Researcher: The target is a cupin from Thioalkalivibrio, with the sequence MRVITQNEHEFHPMGSDSDLEVCMVREAENGGISGFIRIRKGATLPRHRHIDAEETYMIKGRMDLGDGRIAQAGDYLVMDPDEVHEMVAMEDSLFFVTAHKGVEWL

The starting binder is MFEEAKRFAARVKDRKERRELYYLIMDLQYLAAKMRRKAEEGDPDGFEEARREYEATYRELIELIEEVRREEAQ

Predicted complex (target, then binder):
């Protein structure tokens, strides 16, 4: 069993975009990752394709999913392989993702 | 290049180094896509900024790979 405590979380800007940050907590040999995504109100998680399934749990905030649906705190999402979308933060948001093989940014 | 870098990173035993490799690879992929978006948007300042970040991140990746390989050869 391995425990990564809240005090050990280190958020890293995506590229140098301070509005979109990631905190990796698991790296898998096949390129899969688990981590937290922190995104500021109004910022976009840019268009991307899921290489394999991805599970997301909304911890805080509200995300526009691009298809008329809104994800908010407490919601669970699963993305299928090859699914393409973008998401927009309607509020400052935080969610946890487990990506089996990651994404391809478009 | 990204697939080869990913395979290399996945085999690295030191968790801190492996995680840093994963972050650098992720940043390069994100920045490459950002350059394409900026070109499509007709934003030359945004394109040039992303390009500079990409090049700096690429240098960091190569340096870390070389450091890890040197450590593994000892």
């Amino acid at each position: 069993m391995r425990v990564i405590t809240q005090n050990e979380h280190e958020f890293h800007p995506m590229g140098s975009d301070s509005d979109l940050e990631v905190c990796m907590v698991r790296e898998a040999e096949n390129g899969g990752i688990s981590g937290f995504i922190r995104i500021r109100k109004g910022a976009t998680l840019p268009r991307h394709r899921h290489i394999d399934a991805e599970e997301t749990y909304m911890i805080k905030g509200r995300m526009d999913l691009g298809d008329g649906r809104i994800a908010q705190a407490g919601d669970y999402l699963v993305m299928d392989p090859d699914e393409v979308h973008e998401m927009v933060a309607m509020e400052d948001s935080l969610f946890f993702v487990t990506a089996h093989k990651g994404v391809e940014w478009l | 290049m990204f697939e080869e870098a990913k395979r290399f990173a996945a085999r690295v035993k030191d968790r801190k180094e492996r995680r840093e490799l994963y972050y650098l690879i992720m940043d390069l992929q994100y920045l490459a896509a950002k350059m394409r978006r900026k070109a499509e948007e007709g934003d030359p300042d945004g394109f040039e900024e992303a390009r500079r970040e990409y090049e700096a991140t690429y240098r960091e990746l190569i340096e870390l790979i070389e450091e890890v390989r040197r450590e593994e050869a000892q």

Modeller: All structures and binding effects here are computed predictions, not measurements.

Researcher: The first round changes the binder's R to I at position 19 and R to K at position 36. Tighter, looser or the same?

Modeller: About the same, by prediction, so the starting binder remains the working design. On helix 2, R19 forms a salt bridge with target E27 and a hydrogen bond to the backbone of target V25, whereas I19 only rests against E27. K36 loses the hydrogen bond to the target's W105 backbone. Removing R19's positive charge from near target R2 may offset these losses.

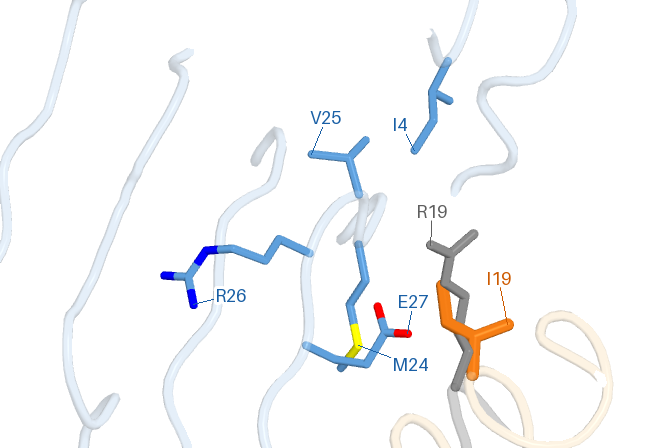
R to I at position 19 near target M24, V25 and E27, with the old side chain gray, the new one orange and target residues blue. In every panel, a dashed line is a polar contact in that particular model; only those that persist from model to model count as bonds in the text.

Researcher: Is binding worse after R to E at position 15 and D to H at position 27?

Modeller: Yes, it is predicted to be worse. E15 turns a like-charge encounter with target R2 into a salt bridge, and H27 keeps the hydrogen bond to the target's G15 backbone while touching M14. However, binder Y22 and Y23 lose hydrogen bonds to the backbone of target A28 and M24, which may outweigh the gains.

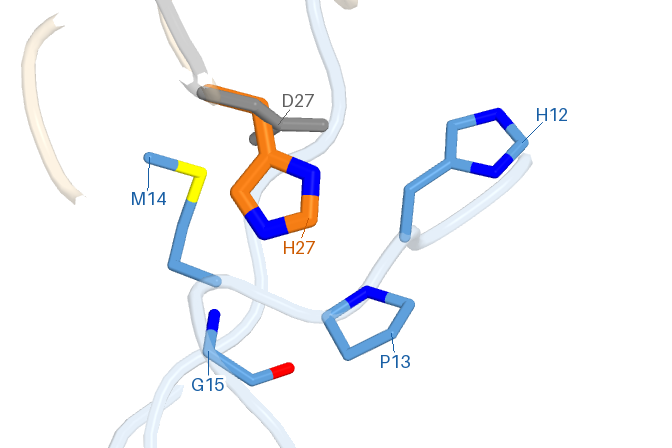
D to H at position 27, beside target M14 and G15.

Researcher: With Y to F at position 22 and A to G at position 33, does the variant retain, exceed or fall short of the working design's binding?

Modeller: It exceeds it in the prediction and becomes the working design. F22 gives up the hydrogen bond to the target's A28 backbone, keeps contact with target M24, E27 and I33, and adds G31. A purely nonpolar ring may suit this partly greasy patch. G33 only grazes target W105, where alanine sat against it. Neither substitution can take the credit alone.

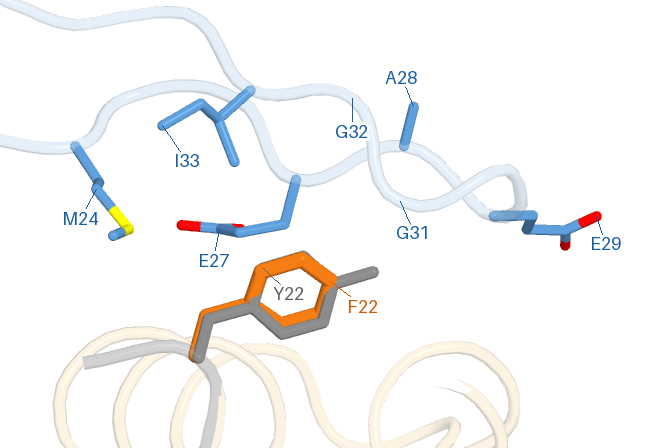
Y to F at position 22, among target M24, E27, A28, G31 and I33.

Researcher: What is the verdict on R to I at position 19 by itself?

Modeller: Predicted binding is about the same, so R19 stays. The salt bridge to target E27 and hydrogen bond to V25 disappear again, and binder F22 loses touch with target G31 and I33. The contacts don't explain why this costs so little.

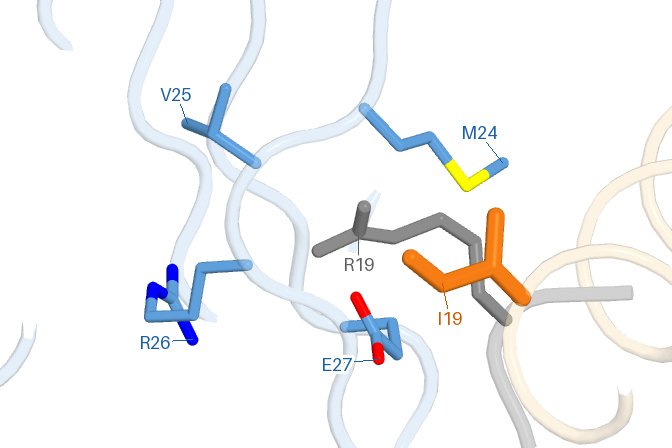
R to I at position 19, beside target M24, V25 and E27.

Researcher: Do Y to W at position 23 and R to Y at position 37 weaken binding?

Modeller: Yes, it is predicted to be far worse, and the binder cannot be placed reliably. Y23 had nestled against target H12, V22 and M24, hydrogen bonding to the backbone there, while R37 reached target P46 and L106. Tryptophan may be too bulky, but there are no trustworthy new contacts to judge by, and either substitution could be responsible.

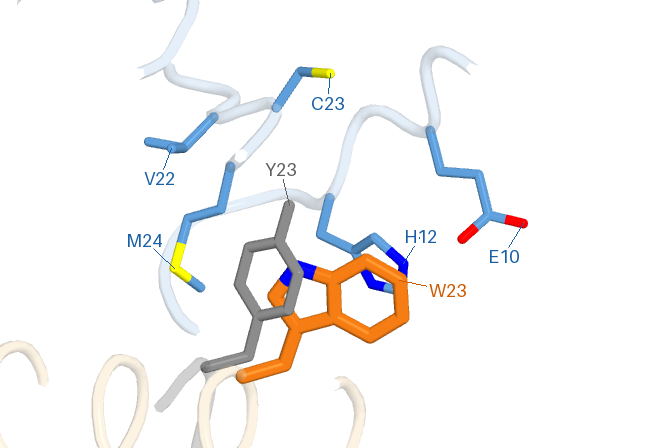
Y to W at position 23, near target H12, V22 and M24.

Researcher: Does binding hold up with Y to L at position 23, Y to F at position 30 and R to A at position 36?

Modeller: It falls short in the prediction. L23 loses target V22 and the backbone hydrogen bonds. F30 keeps the nonpolar contacts but has no hydroxyl to offer target D17, and binder K34's salt bridge to D17 also goes. A36 cannot bond to the target's W105 backbone. Together, these polar losses plausibly explain the decline.

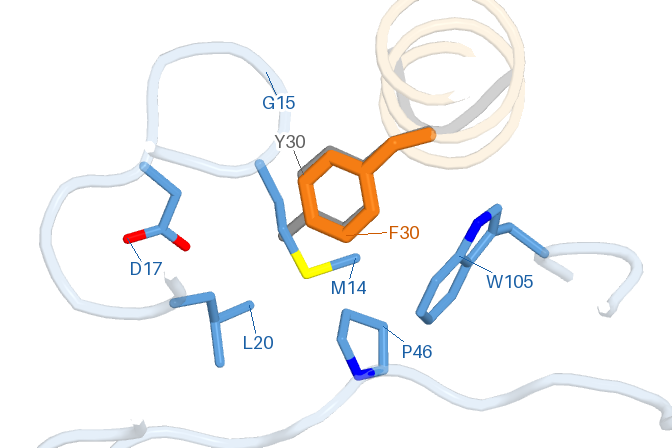
Y to F at position 30, among target M14, D17, L20, P46 and W105.

Researcher: And A to L at position 10: tighter or looser?

Modeller: Tighter, as modelled, and L10 joins the working design. Both side chains touch target E29 from helix 1. Leucine gains no new partner, but may cover more of the nonpolar stem of that glutamate.

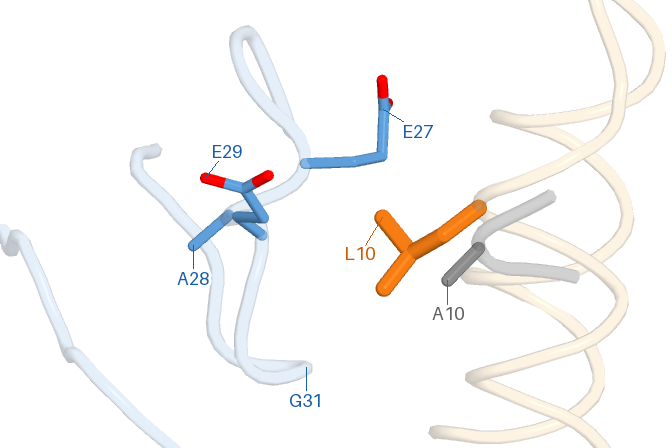
A to L at position 10, beside target E29.

Researcher: Is the binder worse with E to A at position 41, E to L at position 53 and A to E at position 56?

Modeller: No, it is predicted to bind better, and all three are carried forward. On helix 3, L53 replaces a hydrogen bond to target S16 with a packing contact. Positions 41 and 56 have no lasting target contact before or after. Removing a negative charge near the loop bearing target D17 might help, though that effect is not isolated.

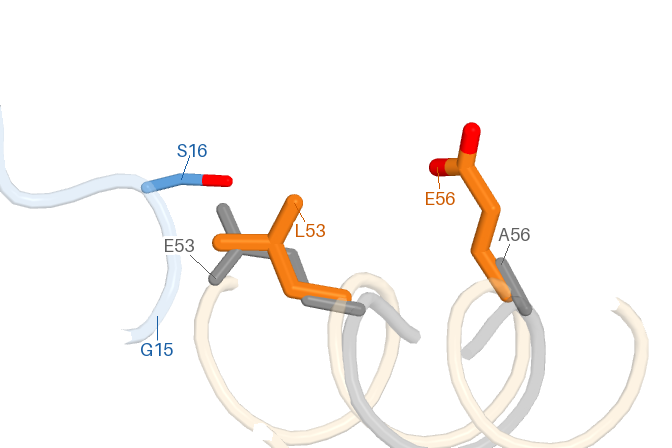
E to L at position 53 and A to E at position 56, with target G15 and S16.

Researcher: Does Y to R at position 30 retain, exceed or fall short?

Modeller: It falls far short in the prediction, with no dependable binding arrangement. Y30 had lain among target M14, G15, L20, P46 and W105 while hydrogen bonding to D17. Arginine could in principle pair with D17, but a flexible, charged chain probably cannot replace a flat ring in such nonpolar surroundings.

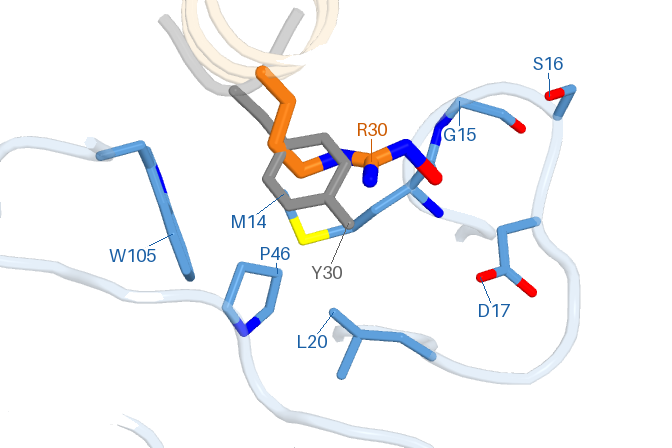
Y to R at position 30, with target M14, D17, L20, P46 and W105.

Researcher: What is the verdict on R to E at position 69?

Modeller: Computed binding is about the same, so R69 stays. Neither side chain engages the target from this helix 3 site, which probably explains why even a charge reversal is tolerated.

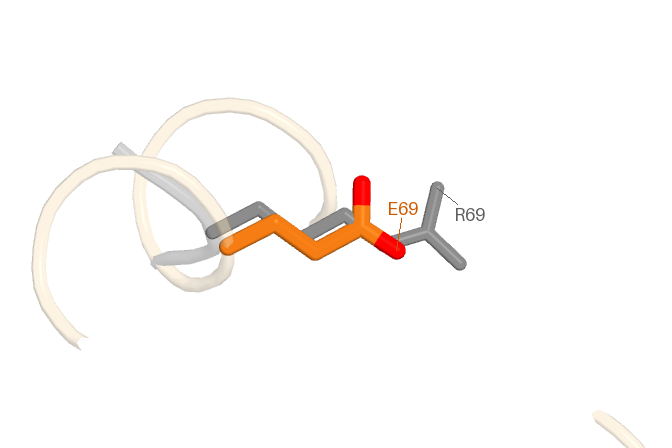
R to E at position 69, with no target residue close enough to draw.

Researcher: Is binding worse after R to K at position 11 and P to R at position 44?

Modeller: No, it is expected to be similar, and neither is kept. These sites, on helices 1 and 3, have no persistent target contact in either version.

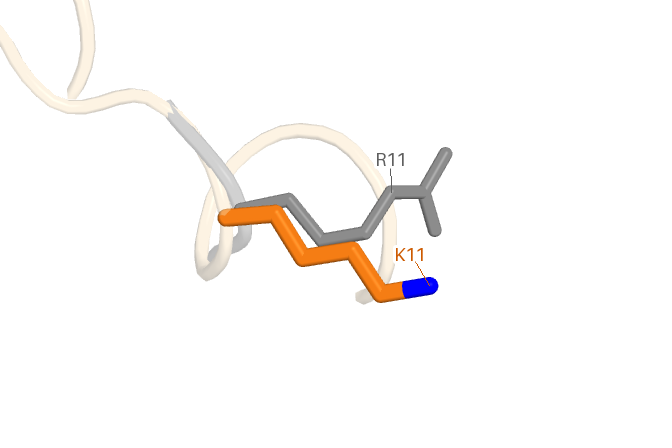
R to K at position 11, with no target residue near enough to show.

Researcher: How does I to V at position 62 compare with the working design?

Modeller: It retains the predicted binding, and I62 stays. Valine trims one carbon from a helix 3 side chain, and neither version reaches the target.

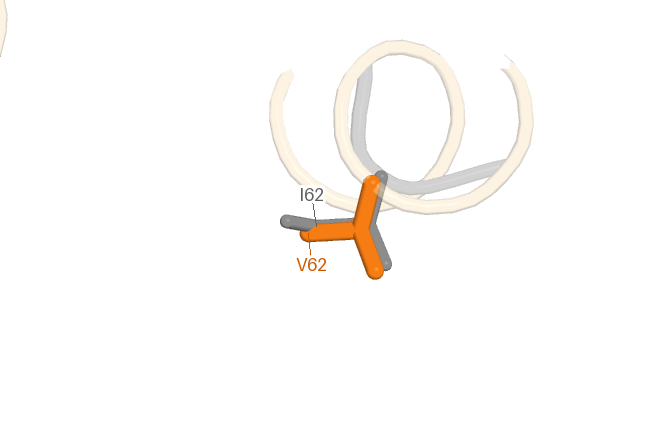
I to V at position 62, with no target residue within drawing range.

Researcher: Tighter, looser or the same with F to Y at position 22 and Y to W at position 30?

Modeller: Looser, by prediction. Y22 regains its hydrogen bond to the target's A28 backbone. W30 still bonds to target D17 and adds a bond to M14's backbone, though it loses G15. More hydrogen bonds need not mean a better fit: the larger ring or the restored hydroxyl may sit less comfortably.

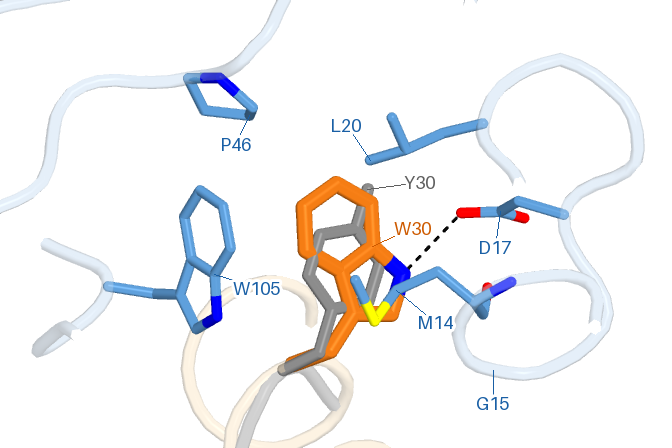
Y to W at position 30, among target M14, G15, D17, L20 and W105.

Researcher: Do F to Y at position 47 and R to K at position 51 weaken binding?

Modeller: No, modelled binding is about level, and the working design stands. Both are conservative helix 3 substitutions, without stable target contacts before or after.

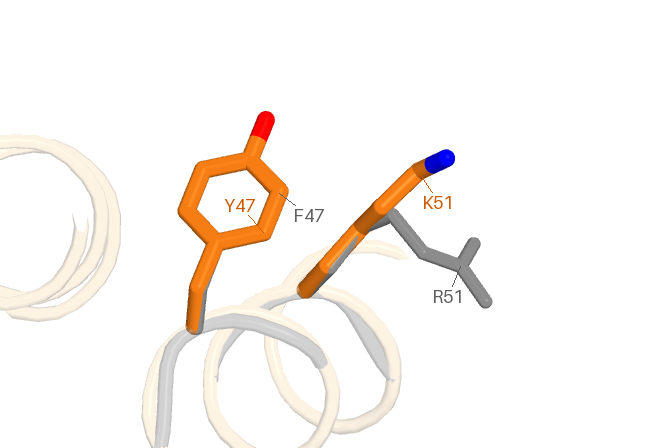
F to Y at position 47 and R to K at position 51, with no target residue close enough to draw.

Researcher: Is binding retained when R to K at position 11, R to K at position 51 and I to V at position 62 are combined?

Modeller: It is predicted to be retained, and none is adopted. Each preserves its side chain's character and stays clear of the target.

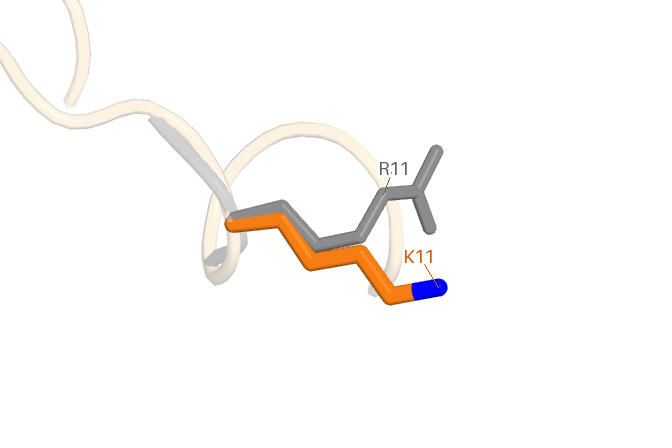
R to K at position 11, with no target residue near enough to show.

Researcher: What is the verdict on F to Y at position 22 with R to K at position 36?

Modeller: Looser in the prediction. Y22 again bonds to the target's A28 backbone, but K36 merely brushes target W105, and binder R37 loses its bond to the target's L106 backbone. K36 appeared earlier without a net cost, while both variants restoring Y22 fare worse. That points toward phenylalanine, although position 22 never changes alone.

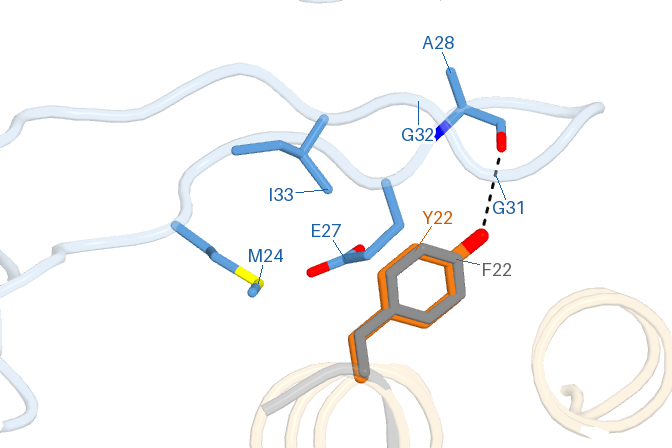
F to Y at position 22, among target M24, E27, A28, G31 and I33.

Researcher: Which design is best overall?

Modeller: The working design from round eight, carrying L10, F22, G33, A41, L53 and E56. It is predicted to bind far better than the start, with a confidently modelled interface. Its sequence is MFEEAKRFALRVKDRKERRELFYLIMDLQYLAGKMRRKAEAGDPDGFEEARRLYEETYRELIELIEEVRREEAQ

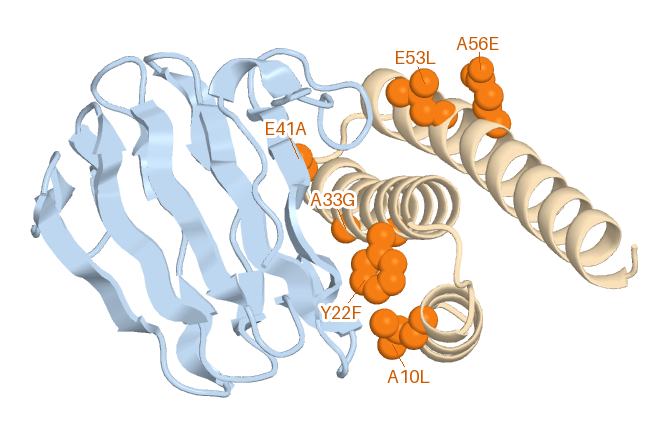
The final complex, with the target pale blue, the binder pale orange and side chains that differ from the start as orange spheres.

Researcher: What does this target want from a binder?

Modeller: The predictions favor an interface carried by helix 2. The clearest preference is at binder position 30, where tyrosine offers a ring to target M14, L20, P46 and W105 and a hydroxyl to D17. Grouped substitutions suggest phenylalanine at 22 against target M24 and I33, and tyrosine at 23 beside target H12 and V22. Binder M26, D27, K34, R36 and R37 add packing and polar contacts, though their individual worth is unresolved. At the edges, leucine is favored at 10 and, less certainly, at 53.

The predictions argue against arginine at 30 and against pairing W23 with Y37. They also caution against judging by added hydrogen bonds or salt bridges alone. Position 19 tolerates isoleucine, and rounds confined to sites away from the target leave predicted binding about the same.